The target is a phosphotyrosine protein phosphatase I domain-containing protein from Cetobacterium. The site centers on a loop and the strand that follows it, with a neighboring strand and helix alongside.

Target sequence: MKTIAFVCRGNSFKSIICERFAKELTNDFIIVSAGTNPAEKVNDDGAKIMKAKSLSMSNYKPHSLDELPQNIDYLVKMGCAVECPFVPAKETIDFDMDKYPANTFEEKELIVNLLEKKVKEFIKSITK

Starting nanobody: QVQLQESGGGSVQAGGSLTLSCAASGYTFKIVMMGWFRQAPGKENEGVAAIIIDDGRTTYADSVKGRFTISRDNAKDTVYLRMNSLKPEDTAIYYCASLVPIGGTGRERQYWGQGTQVTVSS

Predicted complex (target, then binder):
């Protein structure tokens, strides 16, 4: 069974929400997420947005990179190419999400919707 | 295909310095990022440093900031890791890695070297 790892800085918003979406879409992969500087908890606005989609984040918490499994088939980055140390993986993709501002709740909603679309496209591209 | 060969490992006393080299061959014009990771006995892999080939942006693990410097030569497909103020906890096998785009997919394949041993004695 192949492993997907979603990585960002805090693992409190982007990468952890990607993990939640991916787990909803498939049971065919080991799905994990982590951050280079993990926060203490899931972002409150992110959790509210996901709850409104009926995708609870209550059982999710940030993890550090050293908690990732050793054998990663797909590493998905949120746009931290220069800030993330090299993480061993067979294949890597960058969702390039750092270009989107995340200062307001509405901006975070847009990001969450984009992440859902990107995760769906990504899972489809690797399950053919 | 890309091949990576590390060199420059060895034994030093704590406080000493080493410079690692990683020479890339094959379809090296496709490489977009190179970097170093390390594995100490019985520990998980740890990313150490990376450099974006086109623009030279670098990143470092917190454990090596201020002590290690990644660089590349302008005309060669070689990257270096200059390691100063070495500590016993820097003891590990150091691996070079590179990213090469998988055409049309938006994904990149990682290529890894065979590793070079660095041992730091107290």
């Amino acid at each position: 069974m192949k492993t997907i790892a979603f990585v960002c800085r805090g693992n409190s918003f982007k990468s952890i929400i990607c993990e939640r979406f991916a787990k909803e879409l498939t049971n065919d992969f080991i799905i994990v997420s982590a951050g280079t500087n993990p926060a203490e908890k899931v972002n409150d606005d992110g959790a509210k947005i996901m709850k409104a989609k009926s995708l609870s984040m209550s059982n999710y918490k940030p993890h550090s990179l050293d908690e990732l499994p050793q054998n990663i088939d797909y590493l998905v980055k949120m746009g931290c190419a220069v800030e993330c140390p090299f993480v061993p993986a067979k294949e890597t993709i960058d969702f390039d999400m750092d270009k989107y501002p995340a200062n307001t709740f509405e901006e975070k909603e847009l990001i969450v919707n984009l992440l859902e679309k990107k995760v769906k496209e990504f899972i489809k591209s690797i399950t053919k | 295909q890309v091949q990576l060969q590390e060199s420059g490992g060895g034994s030093v006393q704590a406080g000493g310095s080493l410079t690692l080299s990683c020479a890339a061959s094959g379809y090296t014009f496709k490489i977009v990022m190179m970097g170093w990771f390390r594995q100490a006995p019985g520990k998980e892999n740890e990313g150490v440093a990376a450099i974006i080939i086109d623009d030279g942006r670098t990143t470092y693990a917190d454990s090596v900031k201020g002590r290690f410097t990644i660089s590349r030569d302008n005309a060669k497909d070689t990257v270096y890791l200059r390691m100063n103020s070495l500590k016993p906890e820097d003891t590990a096998i150091y691996y070079c890695a590179s990213l090469v785009p998988i055409g049309g997919t938006g994904r990149e394949r990682q290529y890894w070297g065979q590793g070079t041993q660095v041992t730091v004695s107290s």

Numbering is sequential along each chain and follows no antibody scheme. Every structure and outcome here is a computational prediction, with no experiment to confirm it. All swaps are in the binder, and each round is built on and compared with the running best.

## Round 1: L99K and E108D

These CDR3 swaps are expected to hurt. Binder L99 rests against target F86, whereas K99 leaves the ring and brings a positive charge near target K77, a likely source of repulsion. D108 keeps the backbone hydrogen bond to target T92. CDR2 also loses some contacts with target V82 and E83. The starting design stays.

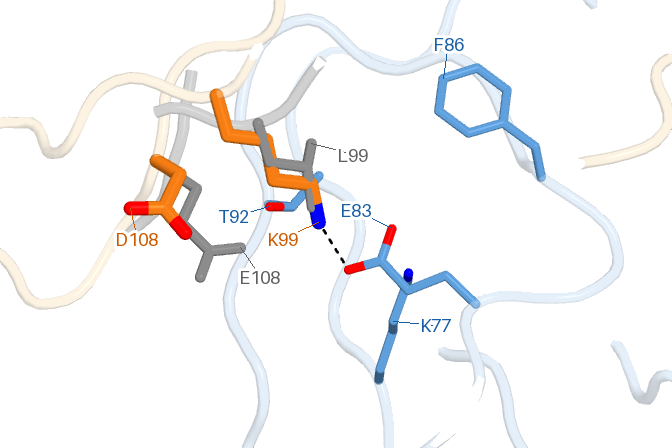
L99K and E108D near target K77, E83, F86 and T92, with old side chains gray, new ones orange and target residues blue. Each close-up shows one of several predicted models, with close polar atoms joined by dashes; the text counts only contacts that most of the models share.

## Round 2: R57S and R107K

The design ranks far lower, and no reliable complex emerges. In CDR2, R57 lies against target V82. In CDR3, R107 contacts target Y74 and I93, forms a salt bridge with E91 and hydrogen-bonds to S125. Lysine keeps the charge but may lack the reach to bridge those partners, though R57S could equally be responsible.

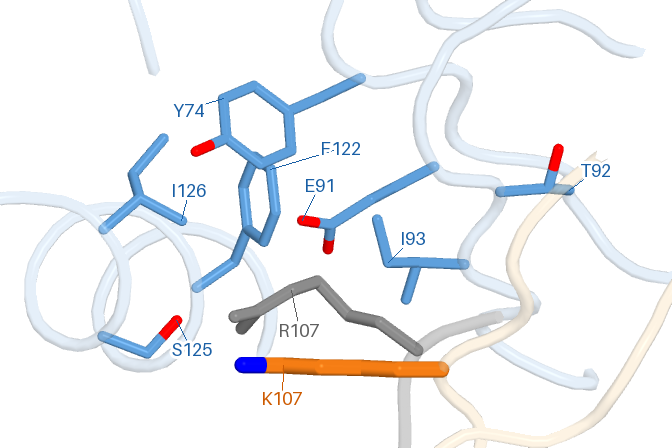
R107K near target Y74, E91, T92, I93, F122, S125 and I126.

## Round 3: G106K and Q110R

This CDR3 pair is predicted to impair binding. Q110 nestles against target F86, P88 and A89 and hydrogen-bonds to the loop backbone and T92. R110 still bonds to the backbone but gives up the packing and the T92 bond, suggesting a poorer fit. K106, like the glycine, only grazes the target strand.

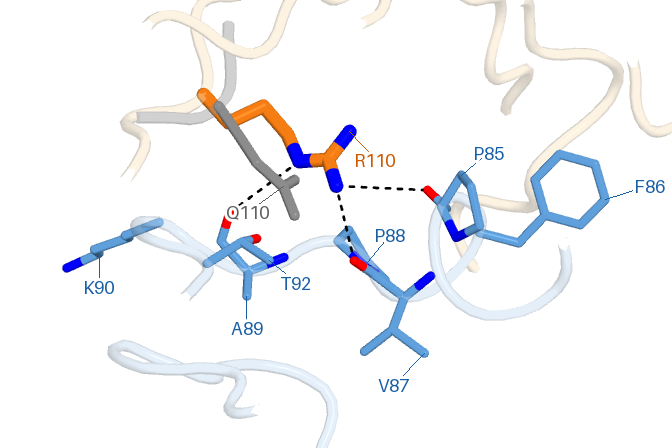
Q110R beside target P85 through K90 and T92.

## Round 4: G106F and E108N

Together these are expected to hurt badly. F106 merely brushes target T92, I93 and D94, and N108 preserves the backbone bond to T92. The losses fall on their neighbors: binder R107 lets go of target Y74 and S125, and binder R109 loses its salt bridge with E91. The swaps may unsettle this stretch of CDR3.

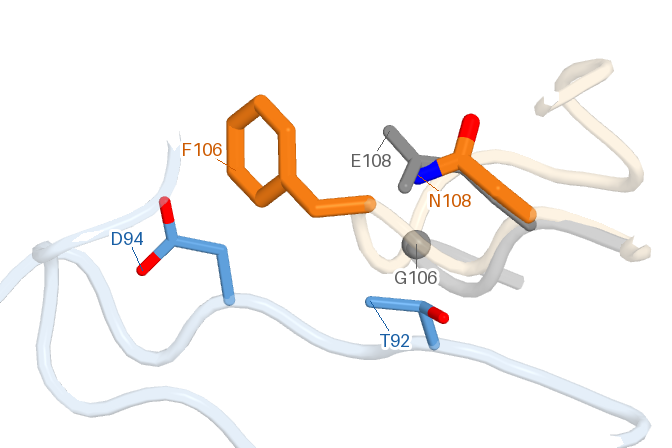
E108N and G106F near target T92 and D94.

## Round 5: T58S and L99R

The variant ranks lower. In CDR2, S58 loses threonine's faint contact with target V82. R99 maintains leucine's contact with target F86 but, like lysine earlier, puts a positive charge near target K77. The recurrence points toward repulsion, although neither swap at 99 is tested alone.

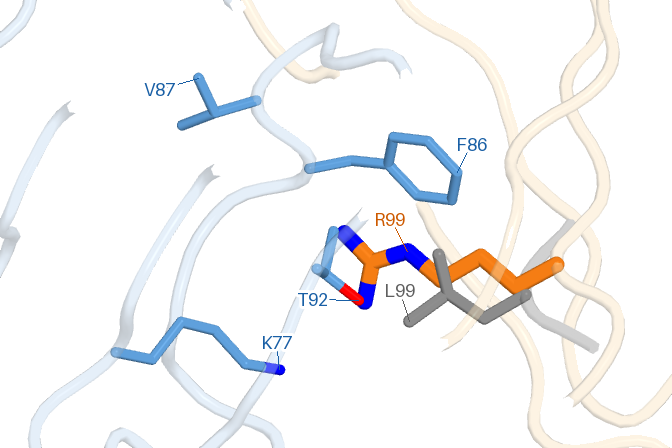
L99R near target K77, F86, V87 and T92.

## Round 6: A97L and I102R

These CDR3 swaps are predicted to impair binding severely. R102 keeps isoleucine's contact with target E91 and adds a salt bridge. However, L97 loses alanine's contact with target F86, and binder L99 and Q110 also come off that ring. The new charge pair apparently cannot offset the disturbed packing.

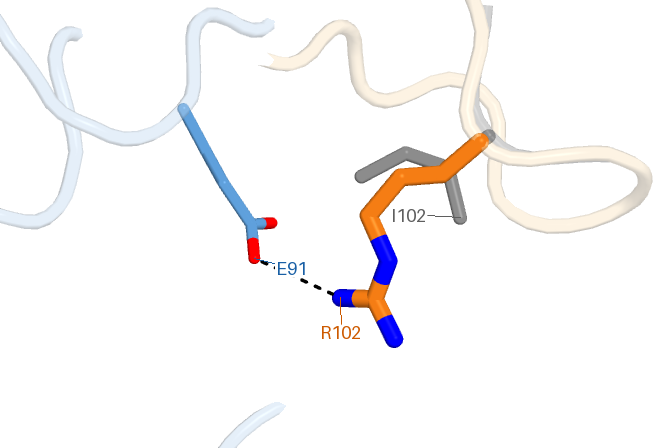
I102R beside target E91.

## Round 7: G35M and Q110N

The ranking falls far lower, and the binder cannot be placed with confidence. G35, in CDR1, sits at the edge of target F86, where methionine may not fit. Asparagine is shorter than Q110 and may fall short of its partners, target V87, A89 and T92. Either change could explain the result.

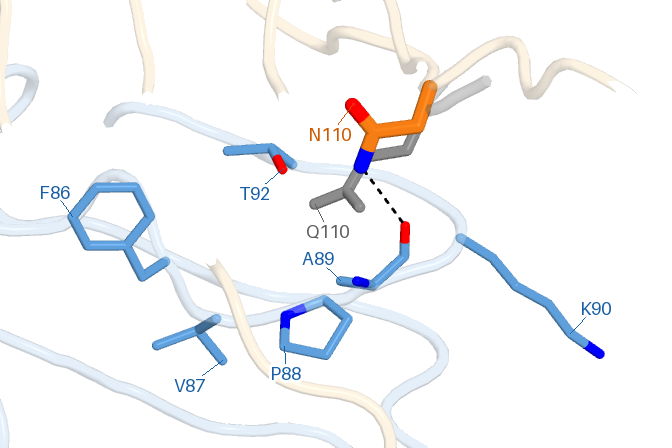
Q110N beside target F86 through K90 and T92.

## Round 8: G106F and R107N

This pair is expected to hurt greatly, and again yields no dependable complex. Asparagine lacks the charge R107 offers target E91 and the length it lays along Y74 and I93. F106 adds bulk where glycine skims the strand, and its earlier appearance also fares poorly, so the cause remains shared or uncertain.

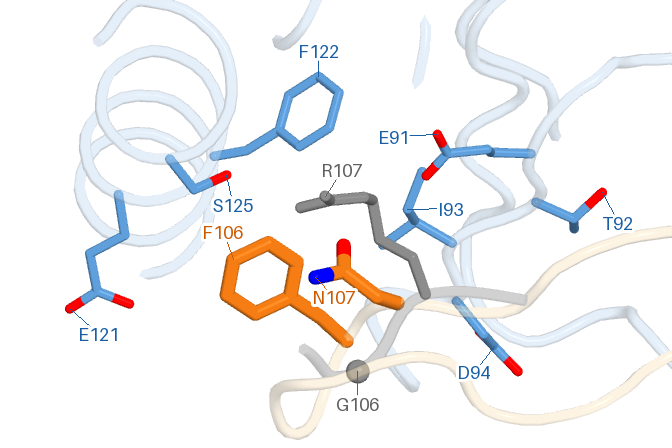
R107N and G106F near target E91, T92, I93, D94, E121, F122 and S125.

## Round 9: T59F and G106P

The combination is predicted to improve binding and becomes the running best. In CDR2, F59 trades threonine's hydrogen bonds to the backbone of target V82 and E83 for packing against E83 and C84. P106 settles onto target I93, which glycine, lysine and phenylalanine only graze, and its compact ring may stiffen CDR3.

Binder M33 gains target C84 and framework F37 gains F86 and V87, while binder L99 and Q110 slip off F86 and I52 leaves V82. The rearranged fit may matter as much as either swap.

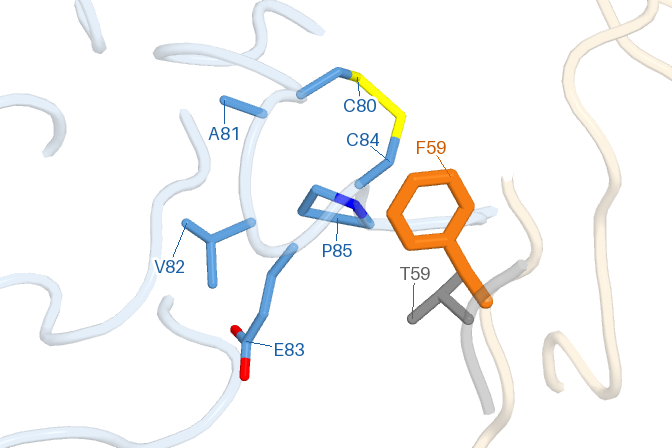
T59F beside target C80 through P85.

## Round 10: A50T and R57I

With these CDR2 swaps the design ranks far lower. T50 touches target F86 just as alanine does. In the running best, R57 hydrogen-bonds to the backbone of target C80 and A81, which an isoleucine side chain cannot do, and I57 only brushes V82. Those lost bonds may outweigh the F86 contacts that binder L99 and Q110 regain.

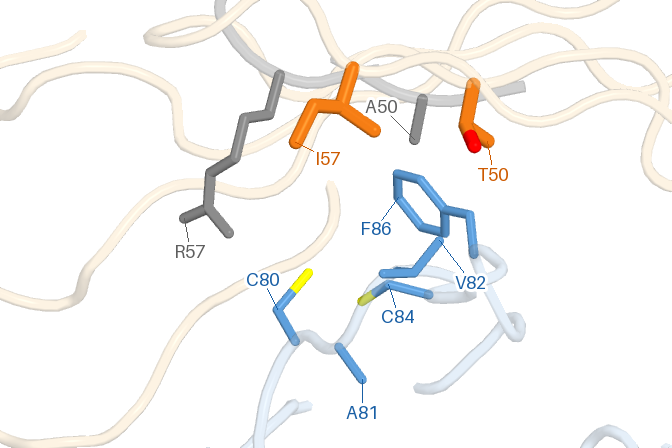
A50T and R57I near target C80, A81, V82, C84 and F86.

## Round 11: I52T and L99H

These swaps are expected to help, and both carry forward. Neither residue at CDR2 position 52 holds a lasting contact. L99 now only skirts target K77 and T92, whereas H99 fits against F86 and T92. Histidine offers a flat ring and is mostly neutral, so it plausibly fills this space without the repulsion suspected for lysine and arginine.

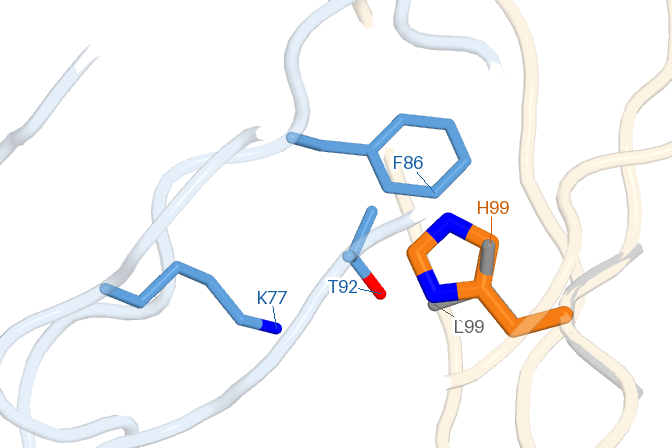
L99H near target K77, F86 and T92.

## Round 12: P101A and G103E

The pair is predicted to impair binding sharply. Neither CDR3 position engages the target before or after, yet binder M33 loses target C84 and binder R57 loses its bond to A81. Direct contacts leave this unexplained, though proline and glycine may help set the loop's shape.

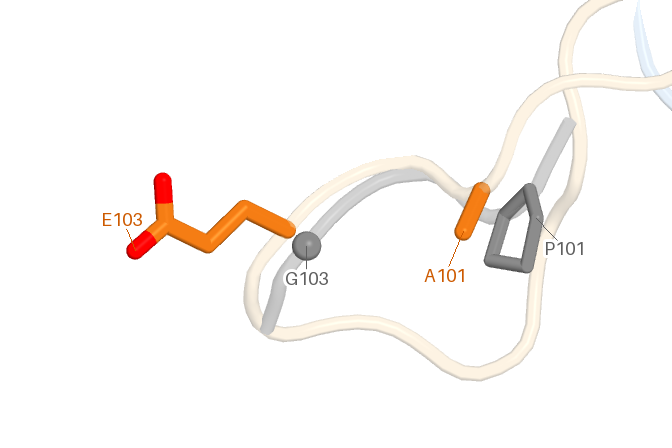
P101A and G103E, with no target residue close enough to draw.

## Round 13: M34G and G35S

These CDR1 swaps rank far lower. Both positions lose their light touch on target F86. Binder H99 also leaves that ring, M33 leaves C84, and R57 loses its bond to A81. Position 34 typically points into a nanobody's core, so glycine there may undermine the binding surface.

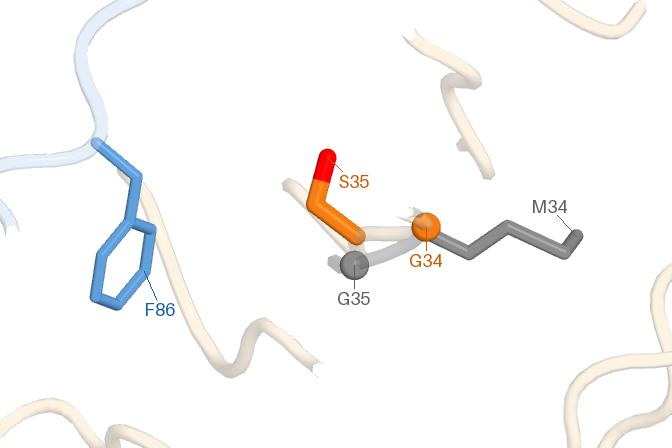
M34G and G35S near target F86.

## Round 14: V32T and D54G

The design ranks higher and becomes the running best. V32T makes a CDR1 side chain more polar, and D54G removes a negative charge from CDR2. Neither position has a persistent target contact before or after, so the contacts do not explain the gain.

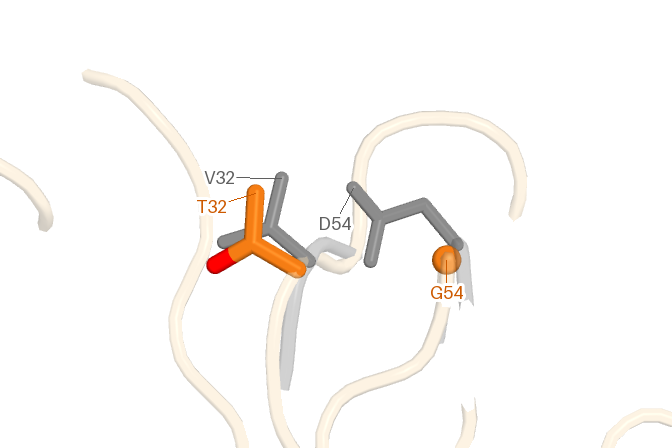
V32T and D54G, with no target residue close enough to draw.

## Round 15: G35L and A97Q

These swaps are expected to hurt substantially. L35 reaches target P85 and F86, while Q97 loses alanine's marginal contact with F86. Binder M33 and H99 both come off that ring, suggesting that the added bulk displaces existing packing. The running best stands.

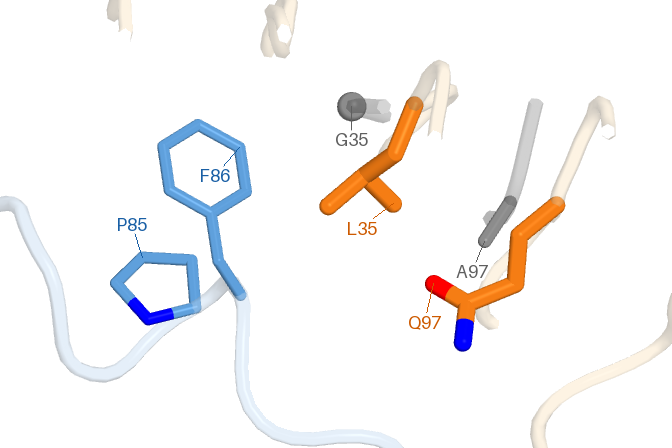
G35L and A97Q near target P85 and F86.

## The resulting design

The overall best comes from round 14 and carries V32T, I52T, D54G, T59F, L99H and G106P. It ranks far higher than the start, with a confidently predicted interface.

Final sequence: QVQLQESGGGSVQAGGSLTLSCAASGYTFKITMMGWFRQAPGKENEGVAAITIGDGRTFYADSVKGRFTISRDNAKDTVYLRMNSLKPEDTAIYYCASHVPIGGTPRERQYWGQGTQVTVSS

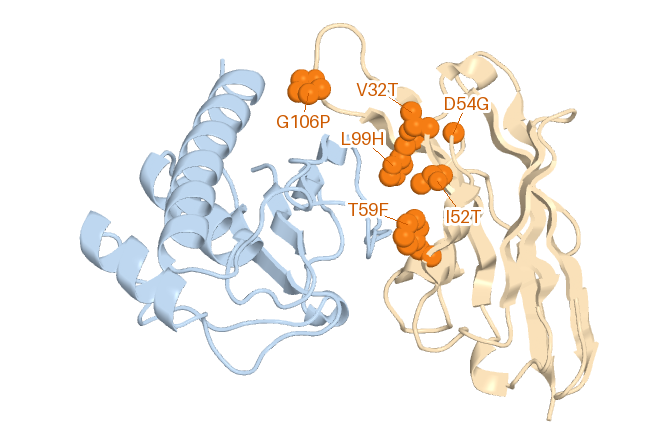
The whole final complex, with the target pale blue, the binder pale orange and side chains that differ from the start as orange spheres.

## What the target favors

The predictions favor a close fit around target F86, supplied by binder M33, F37, A50 and H99. Framework residues matter too: F37, N45 and W112 meet target P88, and E44 hydrogen-bonds to Q70. In CDR2, the preferred arrangement has an aromatic F59 against target E83 and C84, and a long hydrogen-bond donor, R57, reaching the C80 backbone.

Along the target strand, the favored CDR3 has I102 against E91, a compact proline at 106 against I93, and the backbone of E108 paired with T92. Arginine at 107 links target E91 and S125 while lying along Y74, I93 and I126. Glutamine at 110 bonds to the backbone of target V87, A89 and K90.

The predictions argue against positive charge at binder 99 near target K77, enlarging G35 or A97 beside F86, long or bulky residues at 106, and replacing R57, R107 or Q110. They also caution against altering M34, P101 and G103, which may support the binder's shape. Since every swap comes paired with another, these position-by-position preferences remain inferences.